Engineer: Which surface of the target, a DUF5659 domain-containing protein, does this minibinder cover?

The target sequence is MSRDRLHGDLICTEDGYKTCDLYLAAFFATAGCPIKSTTRDAKKVFFLFENNELIEKLKSDYFLRQAKVDALSYADNIKSLKSLCASIIGSRDSHR

The starting binder is SEAEEELMELFREMDAIDDAIIQIMAELAQNGGNSEELIQELREKIEEDEELVQEAKEVAEDASEDYQQLVQIFAMTAEFFQAMGDQAS

Modelled complex:
């Protein structure tokens, strides 16, 4: 039932890794990989991270269930990223 | 749409509850557990959050896909806080 949660929405692009998985994005931020930018693709918000050796190691740690982070910092990052998504979606573009 | 406006009101309420949860957790970590009242308050906030998530899921059936993503994000956040609250007790 939760095996497919590890096969998440992590996408490797020319500009780096992007994901709409809140837990994964918060893990990266907590472990020291700052969010490079956000994009809105196919009506979803994605968090973009720079592709480097650190992100590759953290990705492996996360999916092998070996990730360890400070719980309060992780919780704070989860809340902050959730709030960011709400702001992006709620601020609807007005064009034309 | 009316559904999306209602969702944004629910999200604002949940965001305030999530802020309170983080504050309570920070106090528990800092004070070292003078803390039955804080643990009870934490449980109450987590329950409020879950109730609003269920309401948001019902309203989201009439909303666009990006608002449905946001409902899932708030649901994941509430589930995470539930797990942390279980650890605190």
């Amino acid at each position: 039932m939760s095996r497919d949660r590890l096969h998440g929405d992590l996408i490797c692009t020319e500009d780096g890794y992007k994901t709409c998985d809140l837990y994964l994005a918060a893990f990266f931020a907590t472990a020291g990989c700052p969010i490079k930018s956000t994009t809105r693709d196919a009506k979803k918000v994605f968090f973009l991270f720079e592709n480097n050796e650190l992100i590759e190691k953290l990705k492996s740690d996360y999916f092998l269930r070996q990730a360890k982070v400070d719980a309060l910092s992780y919780a704070d990052n989860i809340k902050s990223l959730k709030s960011l998504c709400a702001s992006i979606i709620g601020s609807r573009d007005s064009h034309r | 749409s009316e559904a999306e406006e209602e969702l944004m009101e629910l999200f604002r309420e949940m965001d305030a509850i999530d802020d309170a949860i983080i504050q309570i957790m920070a106090e528990l970590a800092q004070n070292g557990g003078n803390s039955e009242e804080l643990i009870q308050e934490l449980r109450e906030k987590i329950e409020e959050d879950e109730e609003l998530v269920q309401e948001a899921k019902e309203v989201a059936e009439d909303a666009s896909e990006d608002y449905q993503q946001l409902v899932q994000i708030f649901a994941m956040t509430a589930e995470f806080f539930q797990a942390m609250g279980d650890q605190a007790s």

Analyst: Mostly a helical face running from target Ala71 to Gly90, where nonpolar side chains surround the positively charged Lys79 and Lys82. The binder's first helix offers aspartates to those lysines. Its third helix lays hydrophobic residues along the face and reaches target Leu22, Tyr23 and the stretch from Arg40 to Val45. Every structure and outcome here is computed rather than measured.

Engineer: Does the Ser64Gln/Phe74Gln candidate bind less well than the starting design?

Analyst: Yes, it is predicted to bind far less well. Binder Ser64 only grazes target Arg92, while binder Phe74 rests against target Lys82. The candidate has no reliable pose. Losing that ring's nonpolar cover is a plausible cause, but neither swap is isolated.

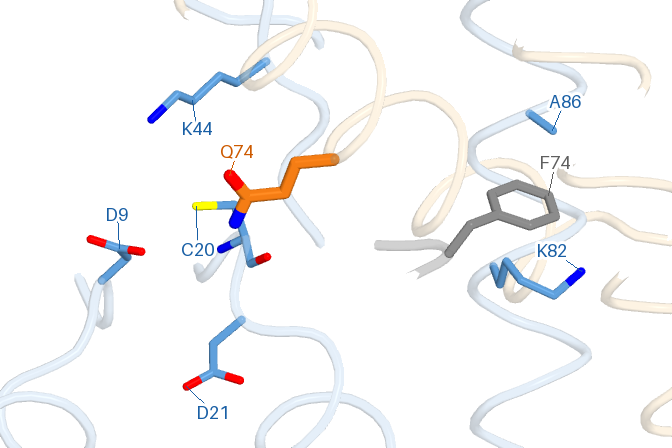
Phe74Gln laid onto the earlier pose, with the old side chain gray, the new one orange and target residues, including Lys82 and Ala86, blue. The close-ups each come from a single predicted structure, whose polar contacts are dashed; the discussion ignores those that don't recur across predictions.

Engineer: My colleague thinks Asp15Thr/Met76Glu binds more poorly. Is that true?

Analyst: Yes, far more poorly in the prediction. Binder Asp15 forms a salt bridge with target Lys82 and a hydrogen bond with Ser83, while binder Met76 lies against target Tyr23. No convincing complex emerges, perhaps because one swap removes a paired charge and the other puts a charge beside an aromatic ring.

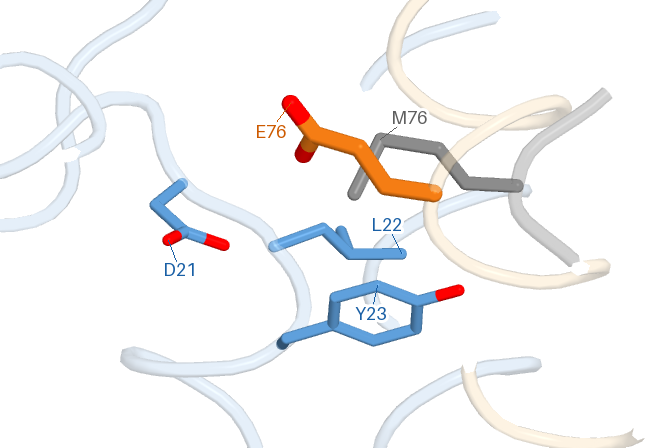
Met76Glu beside target Asp21, Leu22 and Tyr23.

Engineer: Does Asp15Asn/Asp18Trp hold on more tightly?

Analyst: Seemingly not; its predicted grip loosens greatly. Both binder aspartates pair with target Lys82, and neither replacement is charged. The new pose is uncertain, but leaving that lysine without its acidic partners could be costly.

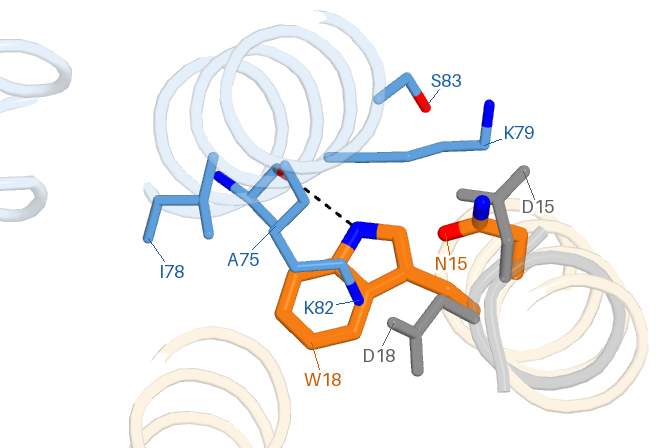
Asp15Asn and Asp18Trp near target Lys79, Lys82 and Ser83.

Engineer: Pick the word for binding with Tyr67Phe/Gln69Asn: stronger or weaker?

Analyst: Stronger, as modelled, making this the best design so far. Binder Phe67 keeps the tyrosine's packing against target Ile89. The shorter Asn69 gives up target Lys44 and a hydrogen bond to the Val45 backbone, merely brushing Lys43. Elsewhere, binder Met76 and Met84 gain packing, while Asp15 loses its salt bridge. These mixed changes don't clearly explain the gain.

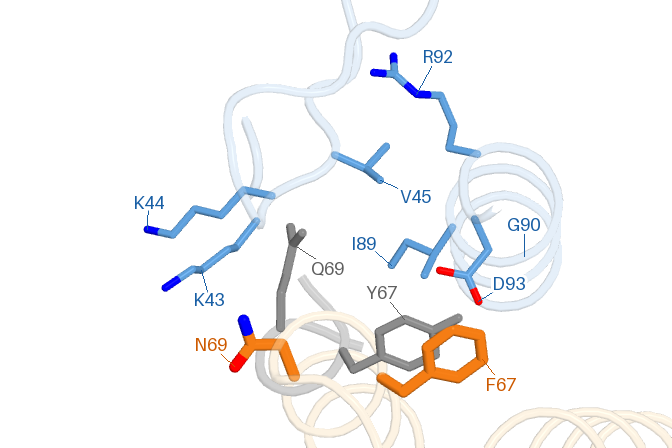
Tyr67Phe and Gln69Asn with target Lys43, Lys44, Val45 and Ile89.

Engineer: Does adding Thr77Ala reduce affinity?

Analyst: No, predicted affinity increases, and the swap is carried forward. Binder Thr77 touches target Ile78 and Lys82, whereas alanine touches only the lysine. Binder Asp15 also regains its salt bridge. A small side chain without a hydroxyl to bury may let the helices settle together.

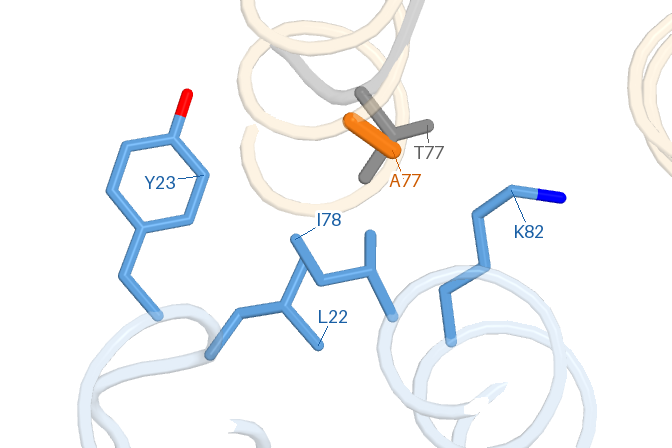
Thr77Ala facing target Ile78 and Lys82.

Engineer: Does Glu65Ser/Leu70Phe bind less well than the best design so far?

Analyst: Yes, much less well by prediction. Binder Glu65 leans on target Lys43, and binder Leu70 nestles among target Cys85, Ala86 and Ile89. The candidate cannot be placed with confidence. A rigid ring may crowd leucine's niche, though the serine could contribute.

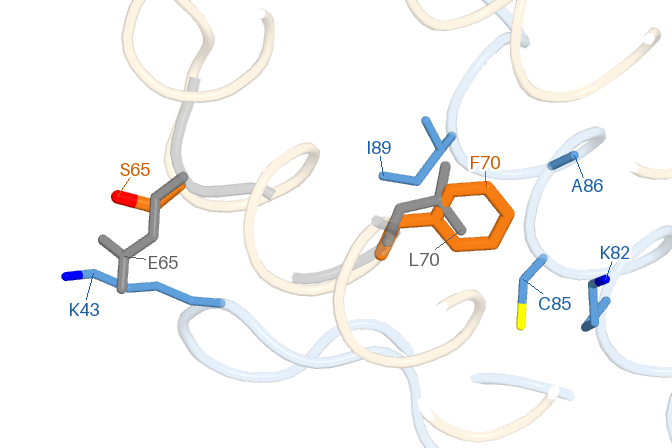
Glu65Ser and Leu70Phe near target Lys43, Cys85, Ala86 and Ile89.

Engineer: Is my colleague correct to expect poorer binding from Glu4Asp?

Analyst: Yes, computed binding is weaker. Binder Glu4 makes a salt bridge with target Arg92, but aspartate, one carbon shorter, sits near target Asp93 instead. The same charge apparently trades attraction for repulsion.

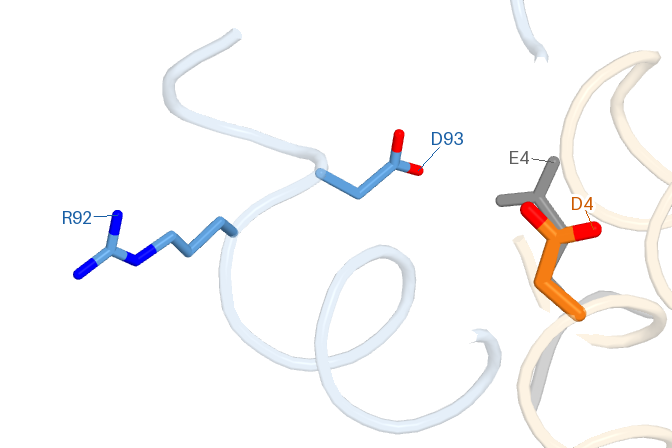
Glu4Asp with target Arg92 and Asp93.

Engineer: Does Ser64Phe/Phe74Tyr tighten the hold?

Analyst: Seemingly not; the modelled hold is far looser. Binder Ser64 hardly meets the target, while Phe74 covers target Lys82 and Ala86. No dependable pose results. Tyrosine's hydroxyl may lack a partner there, or phenylalanine may disturb the binder's loop at position 64.

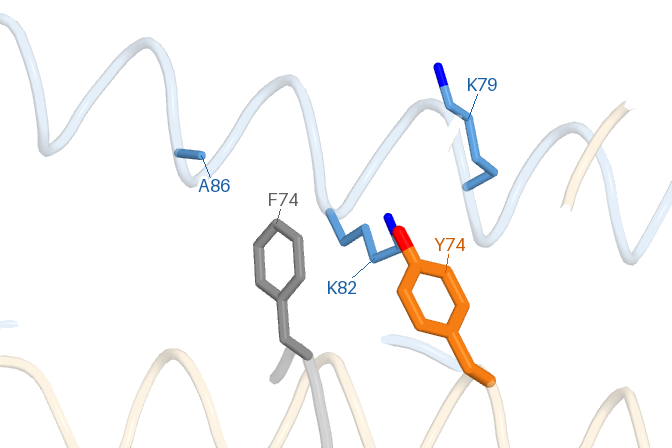
Phe74Tyr laid onto the earlier pose, near target Lys79, Lys82 and Ala86.

Engineer: Stronger or weaker with Phe74Met/Ala77Leu?

Analyst: Much weaker, the prediction says. Binder Met74 loses the ring's contact with target Ala86 and scarcely reaches Lys82. Binder Leu77 adds contacts with target Ile78 and Lys79, yet binder Asp18 loses its salt bridge. The extra bulk may shift the helices while methionine leaves a gap.

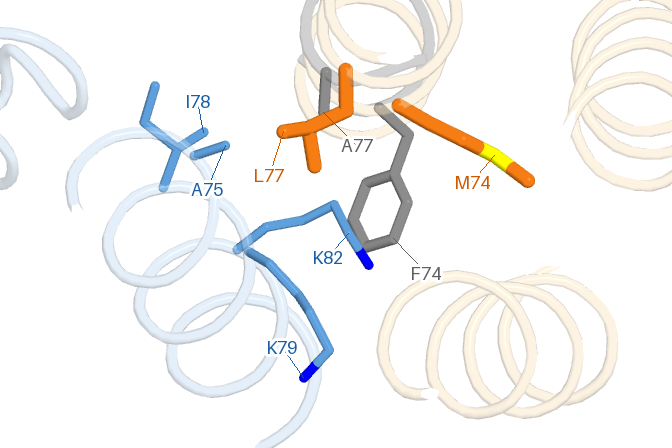
Phe74Met and Ala77Leu near target Ile78, Lys79 and Lys82, with the old binder laid onto the new pose.

Engineer: Does Asp15Trp/Ile73Leu lower affinity?

Analyst: Yes, computed affinity falls. Binder Trp15 lies against target Lys79 and Ser83 but forfeits aspartate's salt bridge and hydrogen bond. Binder Leu73 keeps isoleucine's contacts with target Leu22 and Lys82 and adds Cys85. The added packing may not repay the lost polar bonds.

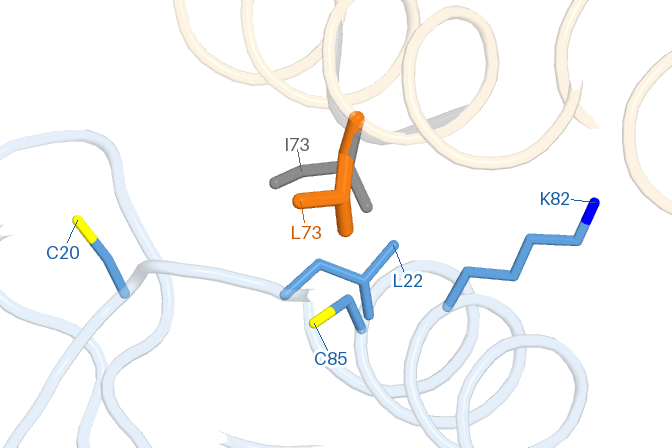
Ile73Leu among target Leu22, Lys82 and Cys85.

Engineer: Does the Ala29Arg/Asp66Glu candidate bind less well?

Analyst: No, it is predicted to bind better and becomes the best design so far. Binder Ala29 has no lasting contact, whereas arginine reaches target Asp70 for a salt bridge and lies along Leu72. Binder Glu66 preserves the bridge to target Arg40 and the packing against Lys43 and Ile89. The new charge pair is a tempting explanation, but the swaps come together.

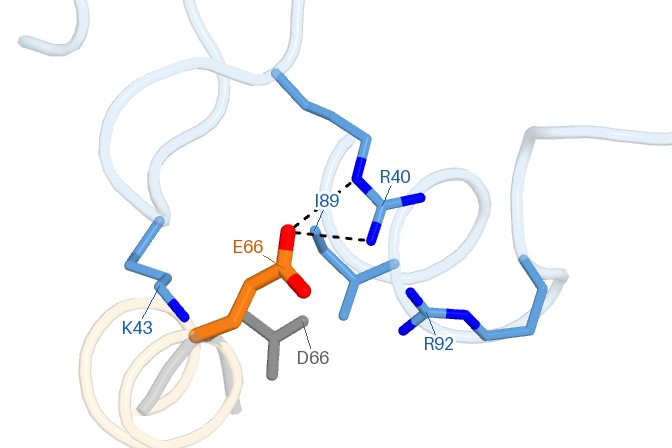
Asp66Glu beside target Arg40, Lys43 and Ile89.

Engineer: My colleague suspects Glu66Tyr/Phe80Val binds more poorly than that. Your opinion?

Analyst: The prediction agrees, by a wide margin. Binder Tyr66 spreads across the target's Arg40 to Val45 stretch but loses the salt bridge. Binder Val80 drops phenylalanine's contact with target Ala75 and its backbone hydrogen bond to Tyr23. Binder Asp15 loses its bridge too, so several losses may add up.

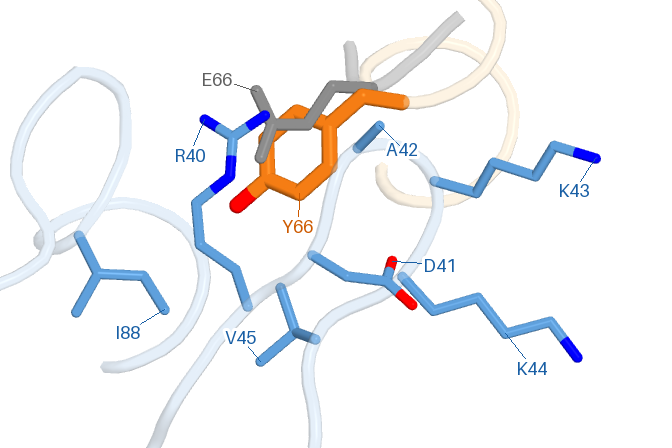
Glu66Tyr with target Arg40, Lys43, Lys44 and Val45.

Engineer: Does Phe11Arg/Ala77Gly grip more firmly?

Analyst: Seemingly not; the expected grip is far weaker. Binder Phe11 just skims target Ala86, and binder Ala77 meets target Lys82. The candidate finds no trustworthy placement. Glycine may destabilize the helix, and arginine adds positive charge near a lysine-bearing face.

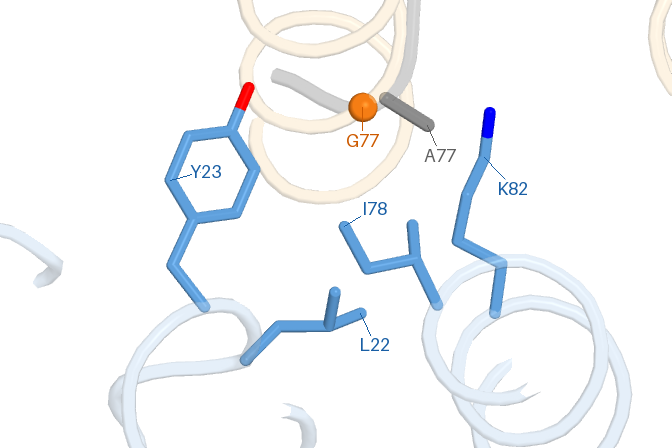
Ala77Gly near target Tyr23, Ile78 and Lys82.

Engineer: Which word fits Asp18Asn/Ala77Phe, stronger or weaker?

Analyst: Weaker, and greatly so as computed. Both original binder residues engage target Lys82, Asp18 by charge and Ala77 by packing. With the new pose unresolved, I can only infer that neutralizing one, enlarging the other, or both upsets that arrangement.

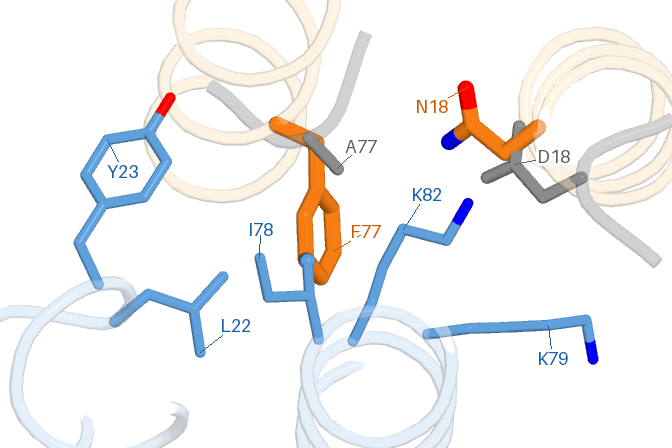
Asp18Asn and Ala77Phe around target Ile78, Lys79 and Lys82.

Engineer: Does Asp15His/Leu70Ile reduce affinity?

Analyst: Yes, predicted affinity decreases. Binder His15 still touches target Lys79 but loses the bonds to Lys82 and Ser83. Binder Ile70, branching nearer the backbone than leucine, trades target Ala86 for Val45. Either change could be responsible.

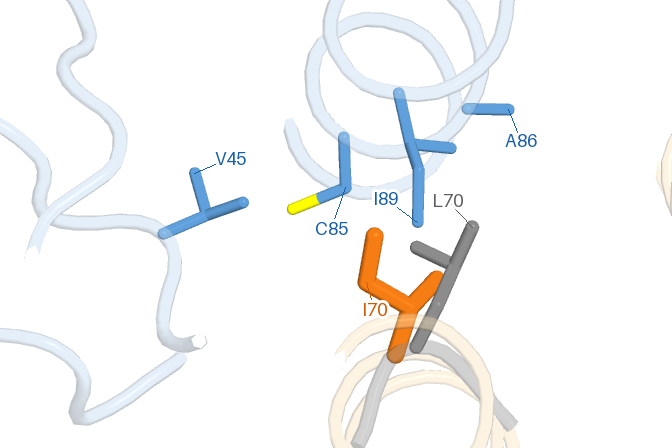
Leu70Ile among target Val45, Cys85, Ala86 and Ile89.

Engineer: Does Met8Thr/Glu66Tyr bind less well than the best design so far?

Analyst: Yes, far less well as modelled. Binder Met8 spans target Ala86 and Gly90, and binder Glu66 pairs with target Arg40. No clear pose remains. Threonine lacks the reach and tyrosine the charge, and Tyr66 appearing in another large drop suggests the acid matters.

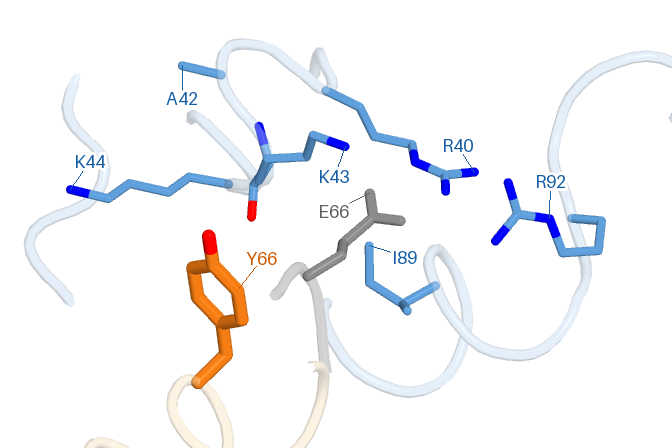
Glu66Tyr laid onto the earlier pose, beside target Arg40, Lys43 and Ile89.

Engineer: Is it true, as my colleague thinks, that Ile22Trp/Asn69Gln binds more poorly?

Analyst: Yes, the prediction sides with your colleague. Binder Trp22 keeps isoleucine's contacts with target Ala75 and Lys79, adds Leu72 and Asp76, and hydrogen-bonds to the Leu72 backbone. Binder Asn69 by now bonds to the backbone of target Lys43, and glutamine moves that bond to Val45. The richer contacts don't explain the decline.

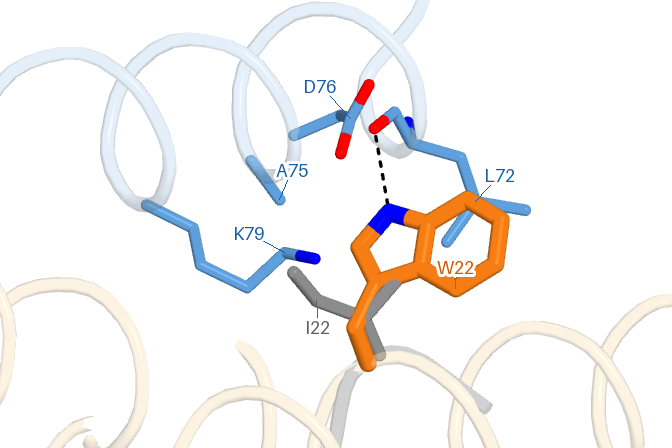
Ile22Trp with target Leu72, Ala75, Asp76 and Lys79.

Engineer: Does Phe67Tyr hold on more tightly?

Analyst: Seemingly not; its predicted grip stays similar, so the binder keeps Phe67. Both rings rest on target Ile89, and tyrosine's hydrogen bond to target Asp93 brings no evident benefit. That hints that Gln69Asn matters more in their earlier pairing, though the surrounding design differs.

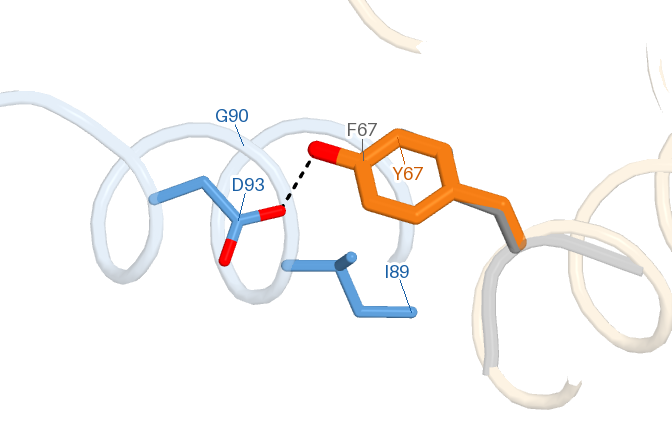
Phe67Tyr near target Ile89, Gly90 and Asp93.

Engineer: And Phe11His, stronger or weaker?

Analyst: Neither; computed binding is about equal, and Phe11 stays. Histidine sits against target Ser83 and Ala86, where phenylalanine only brushes Ala86. Meanwhile binder Asp15 loses its salt bridge, so gains and losses may cancel.

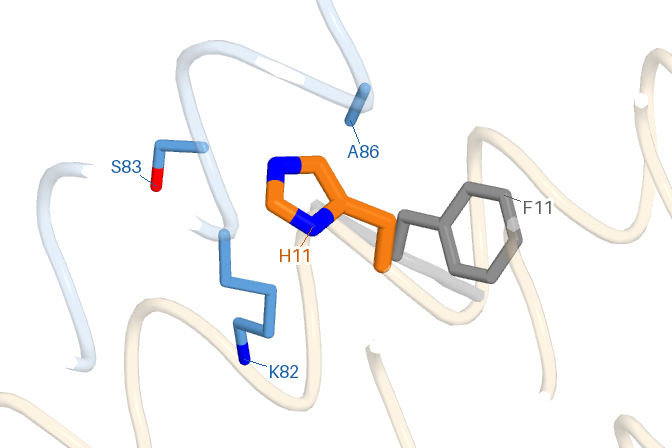
Phe11His beside target Lys82, Ser83 and Ala86.

Engineer: Which design is best overall?

Analyst: The one carrying Ala29Arg/Asp66Glu/Tyr67Phe/Gln69Asn/Thr77Ala. It is predicted to bind far better than the start, with a confidently modelled interface.

Its sequence is SEAEEELMELFREMDAIDDAIIQIMAELRQNGGNSEELIQELREKIEEDEELVQEAKEVAEDASEEFQNLVQIFAMAAEFFQAMGDQAS

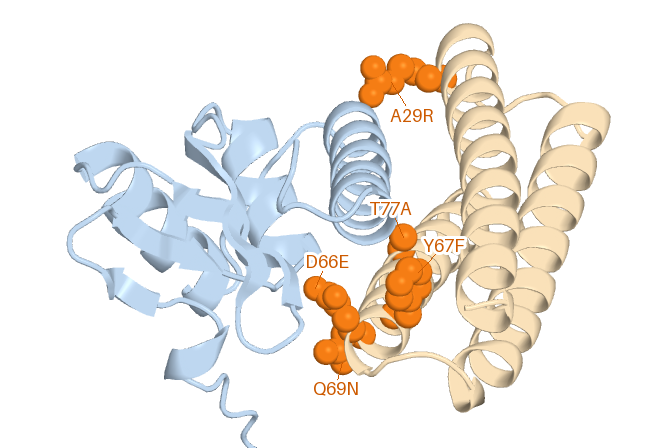
The final complex, with the target pale blue, the binder pale orange and side chains that differ from the start as orange spheres.

Engineer: So what does this target want from a binder?

Analyst: The predictions favor a closely fitted hydrophobic strip on the binder's third helix: Leu70, Ile73, Phe74, Met76, Phe80 and Met84, with either phenylalanine or tyrosine at 67. Within that strip, position 77 does best as alanine, which beats threonine directly. Candidates with glycine, leucine or phenylalanine there fare far worse, though each carries a second swap.

Around the strip, they favor complementary charges of suitable length. Binder Asp15 and Asp18 face target Lys82, binder Asp19 faces target Lys79, and an acid at binder position 66 meets target Arg40. At the ends, binder Glu4 reaches target Arg92 and binder Arg29 reaches target Asp70. The favored design also has asparagine at 69, bonding to the target's backbone.

They argue against shortening binder Glu4 and, less certainly because the swaps are paired, against removing the acids at 15, 18 or 66 or replacing Leu70 or Phe74. Avoid adding bulk just to touch more of the target, since several candidates do that and still lose predicted affinity.